The starting design is a 64-residue helical minibinder that lays its second and third helices across strands and loops of its target, an S24 family peptidase from Streptococcus. Every structure and binding effect described here is predicted by computation, not measured.

Target sequence: KNEEETKINEVSEDIIQLYSYDYYDHPASAGTGQYLNDVRVERIELPVDIDADFVIPIKGDSMEPDYHDGDLVFIQTSVDLNNGVIGVFNYDGDAYIKQLVIDKEQAYLHSLNPAYKDMPITPETDFRIIGEVVDLYREG

Starting binder: SEEERSEEFRSQLDEVEAKVENFKNPSQISELVRRAREKLENGDIETAETNVTFLLIFAEPASQ

Here is the predicted structure of the unmutated complex.
């Protein structure tokens, strides 16, 4: 007669709570139906509880020194538009993680790395706000 | 005054919304208008001003 009854008494162990997020390896795939190639929504588990809509990786060095290649950033699509917000944007067909700068008479995407040029936003720009970076996760 | 600034921003938001069909992403522009109005209602005039400023830069009318 086989009966398996598991008596769960708490053994004192450190238990890391993991939280699950939608993950997109490319910002262009994130949060838009136009860029998703037939629901390739990946999942990632992280030991932090962040109120965000999805996660993407930083690729490259254009947001150095604040953000490093491989950092995971948490994105919220419900954006309060403030000057200086760090976000994910479509700009003339490509997606970027940049700082949105709004002056009285001009707007542009600004890279925190000064080696990169500002990208002006005009009525002729094919521009779309995807979301705001609300937190990051960096493995030490 | 703050009341006069709020009325001006609301008028500008009305103008943007009336021309929303001229934008490449009209649903996104409508959402930004809605949020700016919410900020005005809640007394966050600084955030509302930023939203209006961006909308006016980006949302030039097609007819001139």

Residues numbered 78 and above belong to the target, and all others named here to the binder. On helix 3, F54 sits among the target's hydrophobic L81, I102, A107, I121 and F127, with I57 and F58 alongside. On helix 2, R35 and K39 form salt bridges with D80, while Q28 lies against R128. K24 and N25, in the preceding loop, hydrogen-bond to the target's backbone. Each trial makes replacements in the working design, the best so far, and only improvements carry forward.

Problem: Trial 1 is L32F/T50V/N51A. L32 grazes target L81 and I129, T50 rests on N82, and N51 on L81. If built, would this variant outbind the starting design?

Solution: Probably not; they are predicted to be even. F32 meets L81 and I129 more fully, V50 adds N83 and I102, and A51 keeps L81. T47 loses its hydrogen bond to N82, perhaps offsetting the added packing.

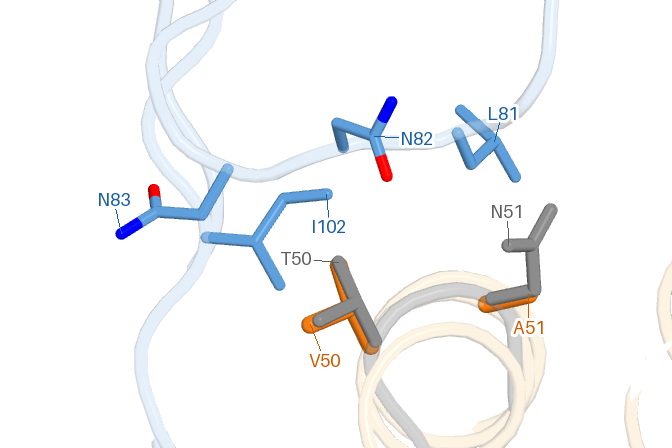
T50V/N51A beside target L81, N82, N83 and I102, with old side chains gray, new ones orange and target residues blue. The close-ups each come from a single predicted structure, whose polar contacts are dashed; some don't hold up in repeat predictions, and the text doesn't count them.

Problem: Trial 2 is Q28F/R35E/T50I. Q28 contacts target R128 and the I129 backbone, R35 bonds to S78 and D80, and T50 touches N82. What's the predicted binding verdict?

Solution: Indifferent: no real change. F28 spreads over F127, R128 and I129, E35 meets V79, and I50 meets L81. New packing may roughly repay the lost polar bonds.

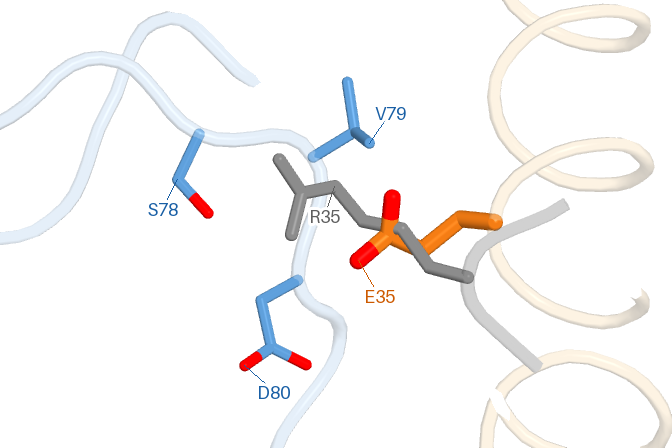
R35E beside target S78, V79 and D80.

Problem: Trial 3 is K39E/I57L/E60A. K39 pairs with target D80, I57 lies along E105, Q106 and A107, and loop residue E60 brushes P123. How does modelled binding compare?

Solution: It is worse, and no reliable placement emerges. Repulsion between E39 and D80 is plausible, though the replacements cannot be separated.

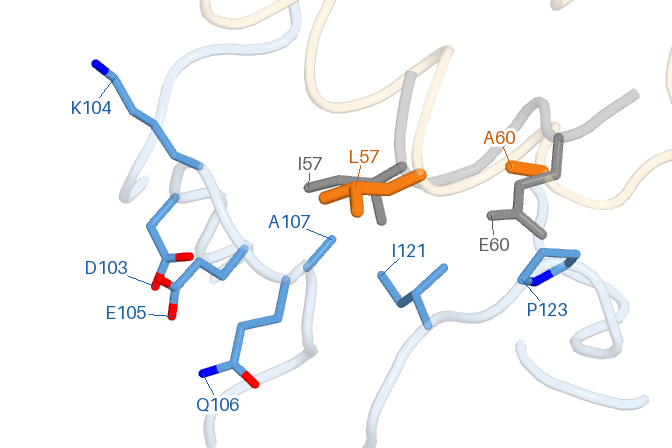
I57L/E60A near target E105, Q106, A107 and P123.

Problem: Trial 4 is E15K/L32F/R35N/F58L. E15, on helix 1, has no lasting contact. L32 grazes target L81 and I129, R35 holds S78 and D80, and F58 covers I121, T122 and F127. Is affinity expected to increase?

Solution: Yes, and this becomes the working design. F32 contacts L81, F127 and I129, while L58 gives up F127. N35 touches V79 and hydrogen-bonds to D80, and E31 also meets V79. The ring at 32 may cover the hydrophobic surface better, but it brings no net gain in trial 1, so credit belongs to the set.

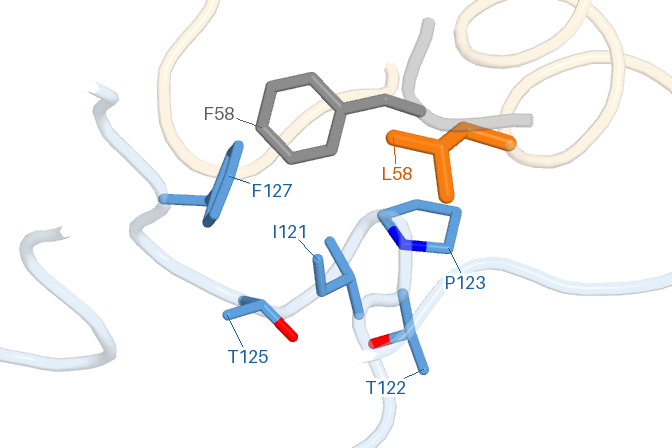
F58L beside target I121, T122 and F127.

Problem: Trial 5 is F23Y/E31K/F54L/I57Y. Loop residue F23 has no steady partner, E31 touches target V79, F54 fills the hydrophobic patch, and I57 meets E105 and Q106. Does this weaken the predicted interaction?

Solution: Yes, greatly, and the binder's position becomes uncertain. Losing the central ring is a likely contributor, although three other replacements accompany it.

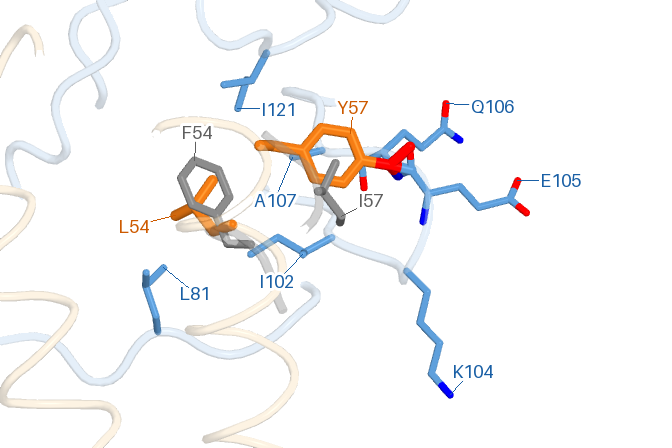
F54L/I57Y near target L81, I102, E105 and Q106.

Problem: Trial 6 is F23M/Q28E/T50I. F23 lacks a regular contact, Q28 leans on target R128, and T50 now touches I102. Would this variant beat the working design?

Solution: Probably not; computed binding is about equal. E28 stays against R128 and I50 shifts to N82. I57 gains A107 as F32 loses F127, suggesting an even exchange.

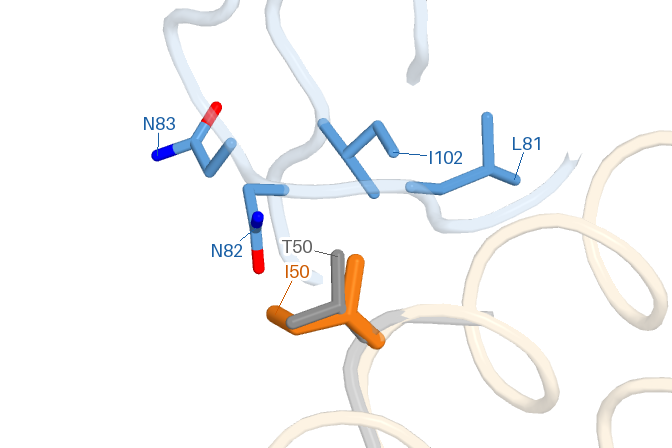
T50I beside target N82 and I102.

Problem: Trial 7 is N51M. On helix 3, N51 rests against target L81 and hydrogen-bonds to its backbone. What's the binding verdict?

Solution: Unfavorable: weaker predicted binding. M51 only skims V79, D80 and L81, and the bond from N35 to D80 disappears. Methionine cannot replace the amide's hydrogen bond and may be too long here; size seems the likelier problem, since alanine is tolerated in trial 1.

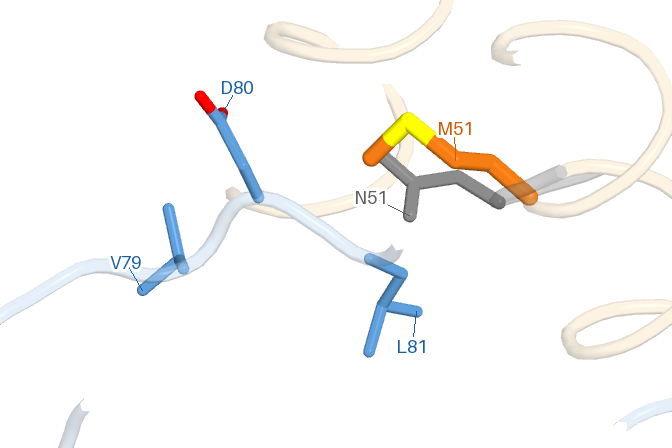
N51M beside target V79, D80 and L81.

Problem: Trial 8 is K24F/N25D/F32Y/F54L. K24 lies on target T125 and D126, N25 bonds to D126, and F32 and F54 share L81 and F127. How does the variant compare?

Solution: It is predicted to bind far worse. D25 gains a salt bridge to R128 and Y32 a hydrogen bond to the I129 backbone, but Y32 leaves L81 and F127, and L54 retains only L81 and I102. New polar bonds apparently cannot repay that hydrophobic loss.

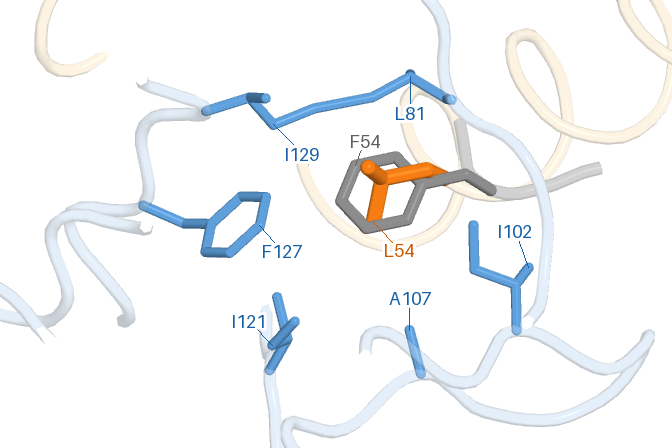
F54L among target L81, I102, A107, I121 and F127.

Problem: Trial 9 is Q28D, changing the helix 2 glutamine that lies against target R128. Is affinity expected to rise?

Solution: No; a large decrease is expected. D28 forms a salt bridge with R128 but also sits near the negative D126. The longer glutamate is tolerated in trial 6, so the trouble is probably where the short aspartate holds its charge.

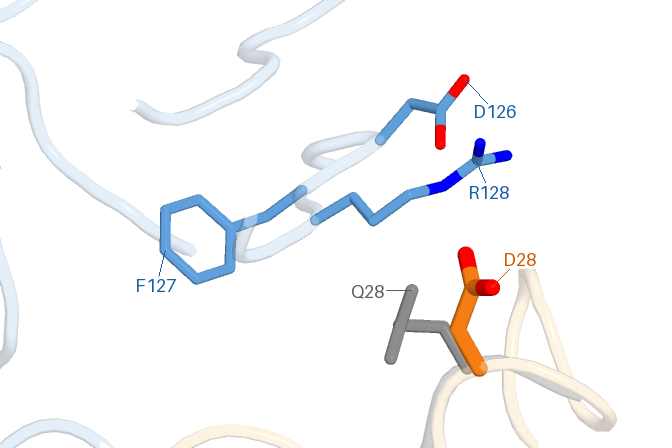
Q28D beside target D126, F127 and R128.

Problem: Trial 10 is E60G. E60, in the loop after helix 3, has no persistent target contact. Does the replacement weaken the interaction?

Solution: No, the modelled interaction tightens, and G60 joins the working design. It brushes target P123, and I57 regains A107. These small changes explain little; glycine's flexibility or the removal of a charge near an acidic target loop may help.

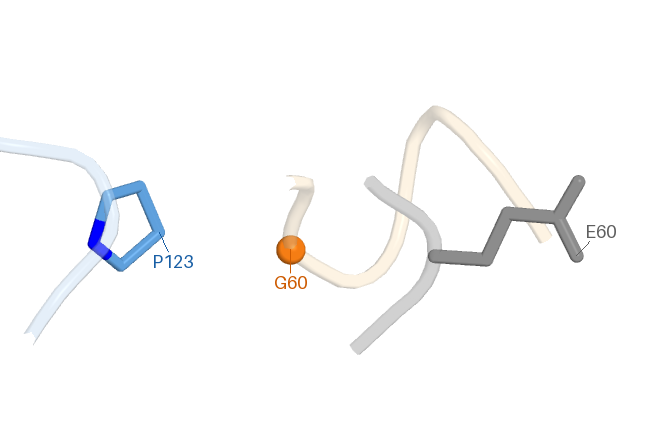
E60G near target P123, with the old binder laid onto the new pose.

Problem: Trial 11 is K39A/F54Y/L58F. K39 pairs with target D80, F54 occupies the hydrophobic patch, and L58 skims I121, T122 and P123. If made, would this variant bind better?

Solution: Probably not; it is predicted to fall far short. The binder sits differently and loses the salt bridge. Y54 bonds to the backbone of D103, Q106 and A107, while F58 takes over much of the patch. The hydroxyl's need for polar partners may drive the shift.

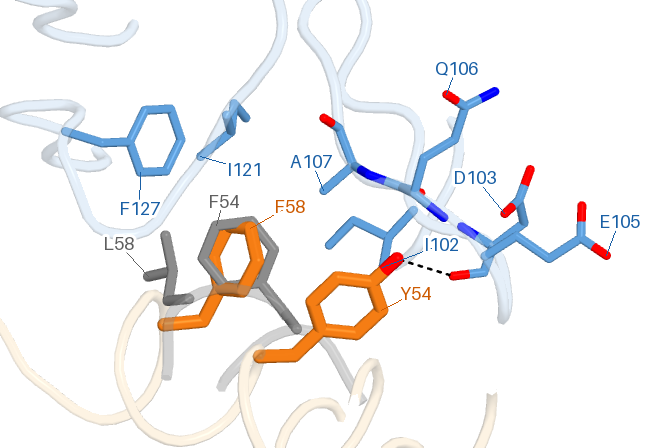
F54Y/L58F among target I102, D103, Q106, A107 and F127.

Problem: Trial 12 is K24R/N35T/K39R. K24 touches target T125 and D126, N35 meets V79 and D80, and K39 pairs with D80. What's the computed verdict?

Solution: Unfavorable: binding is predicted to weaken. R39 keeps the salt bridge and adds hydrogen bonds to L81 and N82, but T35 has no steady partner and R24 keeps only D126. Those losses seem to outweigh the gains.

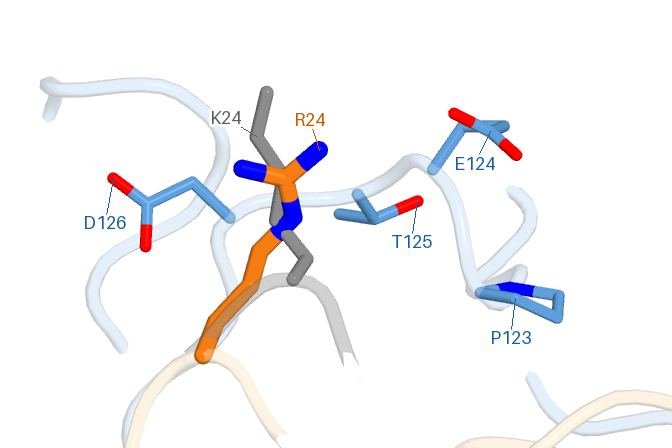
K24R beside target T125 and D126.

Problem: Trial 13 is Q28T. Q28 rests on target R128. Following this replacement, how does binding compare with the working design's?

Solution: It is predicted to be worse. T28 still touches R128, so the contacts do not explain it. A short, branched side chain may reach less well and suit the helix less.

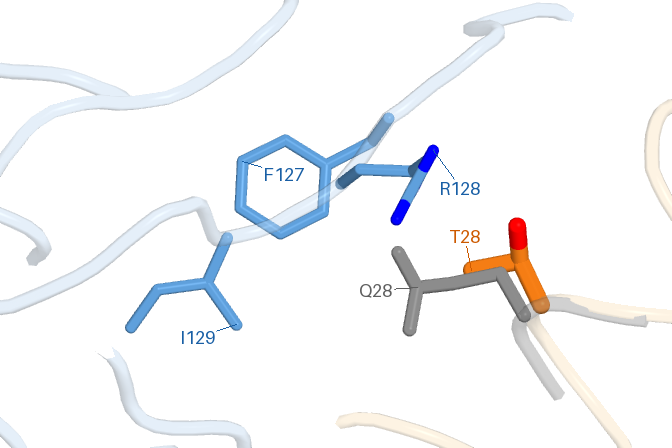
Q28T beside target F127, R128 and I129.

Problem: Trial 14 is N25V/Q28E/E31A/L58V. N25 bonds to target D126, Q28 meets R128, E31 meets V79, and L58 grazes I121 through P123. Should affinity increase?

Solution: No; a steep drop is expected, with no dependable bound arrangement. Q28E is tolerated in trial 6, so trimming several supporting contacts at once may be responsible.

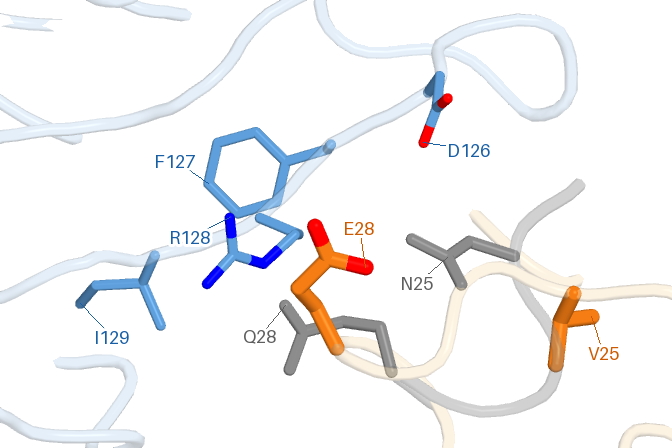
N25V/Q28E near target D126 and R128, with the variant laid onto the earlier design's pose.

Problem: Trial 15 is E31N/F32W/L58I. E31 touches target V79, F32 covers V79, L81, F127 and I129, and L58 skims I121 through P123. Does the interaction weaken?

Solution: Yes, sharply, in the prediction. N31 lets go of V79, W32 bonds to the V79 backbone while keeping the other three partners, and I57 loses A107. Tryptophan's bulk or the branching of I58 may disturb the fit, but neither is isolated.

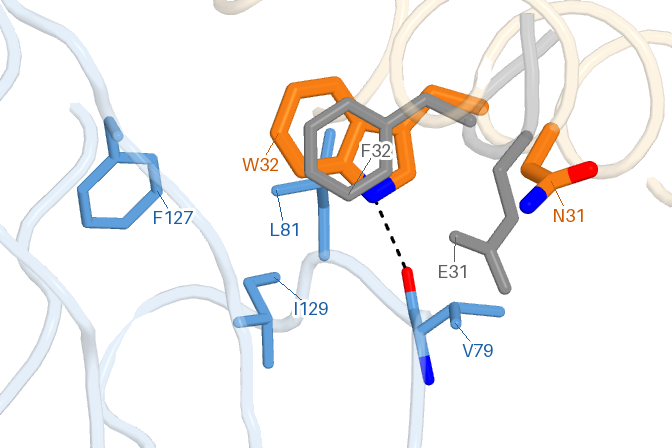
E31N/F32W beside target V79, L81, F127 and I129.

Problem: Trial 16 is Q28L/N51W/F54A/L58I. Q28 meets target R128, N51 meets L81, F54 fills the patch, and L58 brushes its edge. Would this variant outdo the working design?

Solution: Probably not; predicted binding is far weaker, and the binder cannot be placed with confidence. Alanine presumably leaves the patch empty, while tryptophan may crowd L81.

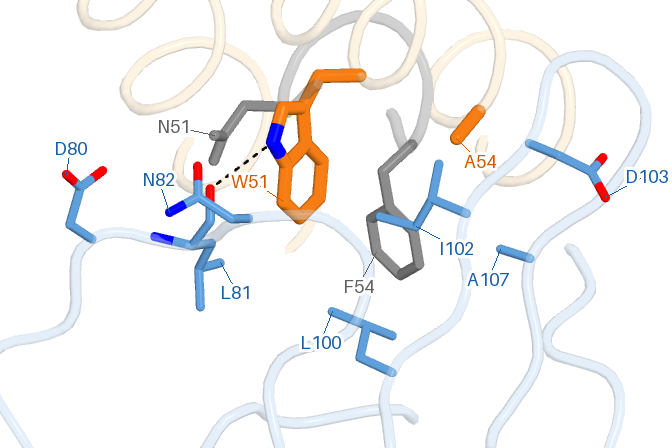
N51W/F54A near target L81, I102 and A107.

Problem: Trial 17 is T47I/N51T/S63N. On helix 3, T47 grazes target N82 and N51 rests on L81; S63, in the tail, has no stable contact. What's the binding verdict?

Solution: Favorable: stronger predicted binding, and all three enter the working design. I47 lightly touches D80, L81 and N82, T51 keeps L81, and N63 remains unengaged. The contacts hardly change, though a less polar surface near L81 may help.

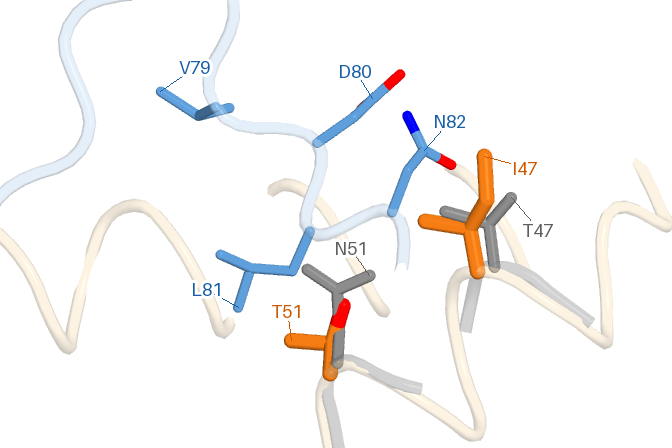
T47I/N51T beside target D80, L81 and N82.

Problem: Trial 18 is Q28W/F32L/N35L. Q28 touches target R128 and bonds to the I129 backbone, F32 covers V79, L81 and I129, and N35 bonds to D80. How does this binder compare?

Solution: It is modelled to bind worse. W28 and L35 lie against the target without those hydrogen bonds, L32 keeps only L81, and T51 loses L81. Extra bulk at 28 seemingly cannot compensate.

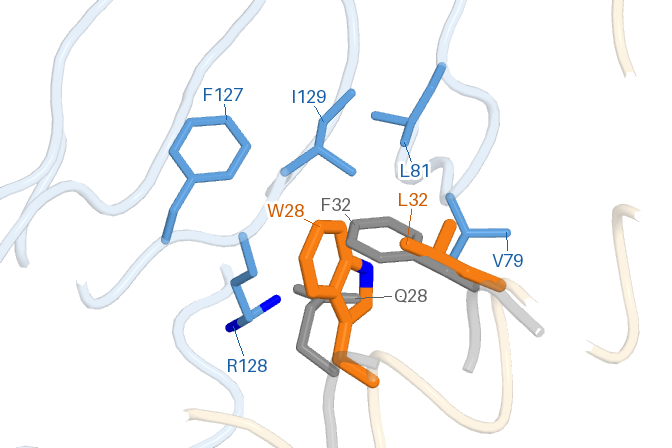
Q28W/F32L beside target L81, F127, R128 and I129.

Problem: Trial 19 is I57A. On helix 3, I57 lies along target E105, Q106 and A107. Is higher affinity expected?

Solution: No; a decrease is expected. A57 reaches only Q106, and Q28 loses its bond to I129, although F23 and K24 gain contacts around P123. Isoleucine probably helps seat the helix in a way that a methyl group cannot.

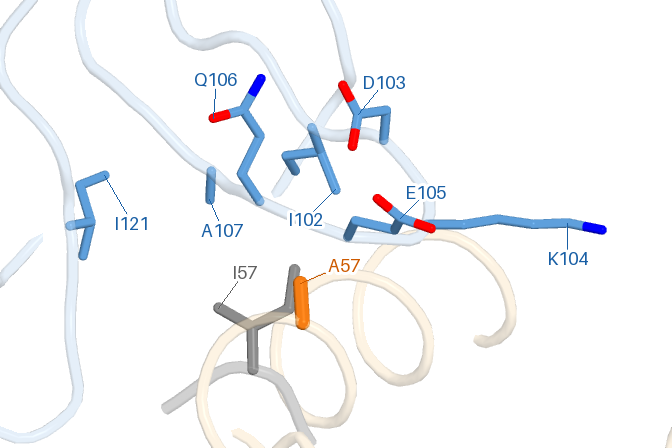
I57A beside target E105, Q106 and A107.

The best design overall is that of trial 17, carrying E15K/L32F/R35N/T47I/N51T/F58L/E60G/S63N. It is predicted to bind far better than the start, with a confidently modelled interface.

Final binder: SEEERSEEFRSQLDKVEAKVENFKNPSQISEFVRNAREKLENGDIEIAETTVTFLLILAGPANQ

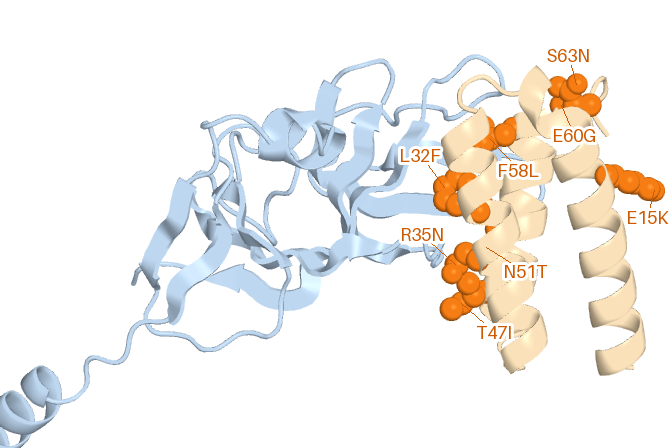
The final complex, with the target pale blue, the binder pale orange and side chains that differ from the start as orange spheres.

The predictions favor a hydrophobic center built on binder F54, set among target L81, I102, A107, I121 and F127. Every variant with leucine, tyrosine or alanine there fares far worse, though always alongside other replacements. Around it they favor isoleucine at 57 and, with less certainty, phenylalanine at 32, leucine at 58 and a small residue such as threonine at 51. Glycine at 60 helps on its own.

At the rim, the favored design has glutamine at 28 reaching target R128 and the I129 backbone, with asparagine at 35 and a positive residue at 39 facing D80. The predictions argue against short side chains at 28, especially aspartate, against bulk at 51, and against trading the central hydrophobic packing for extra polar bonds.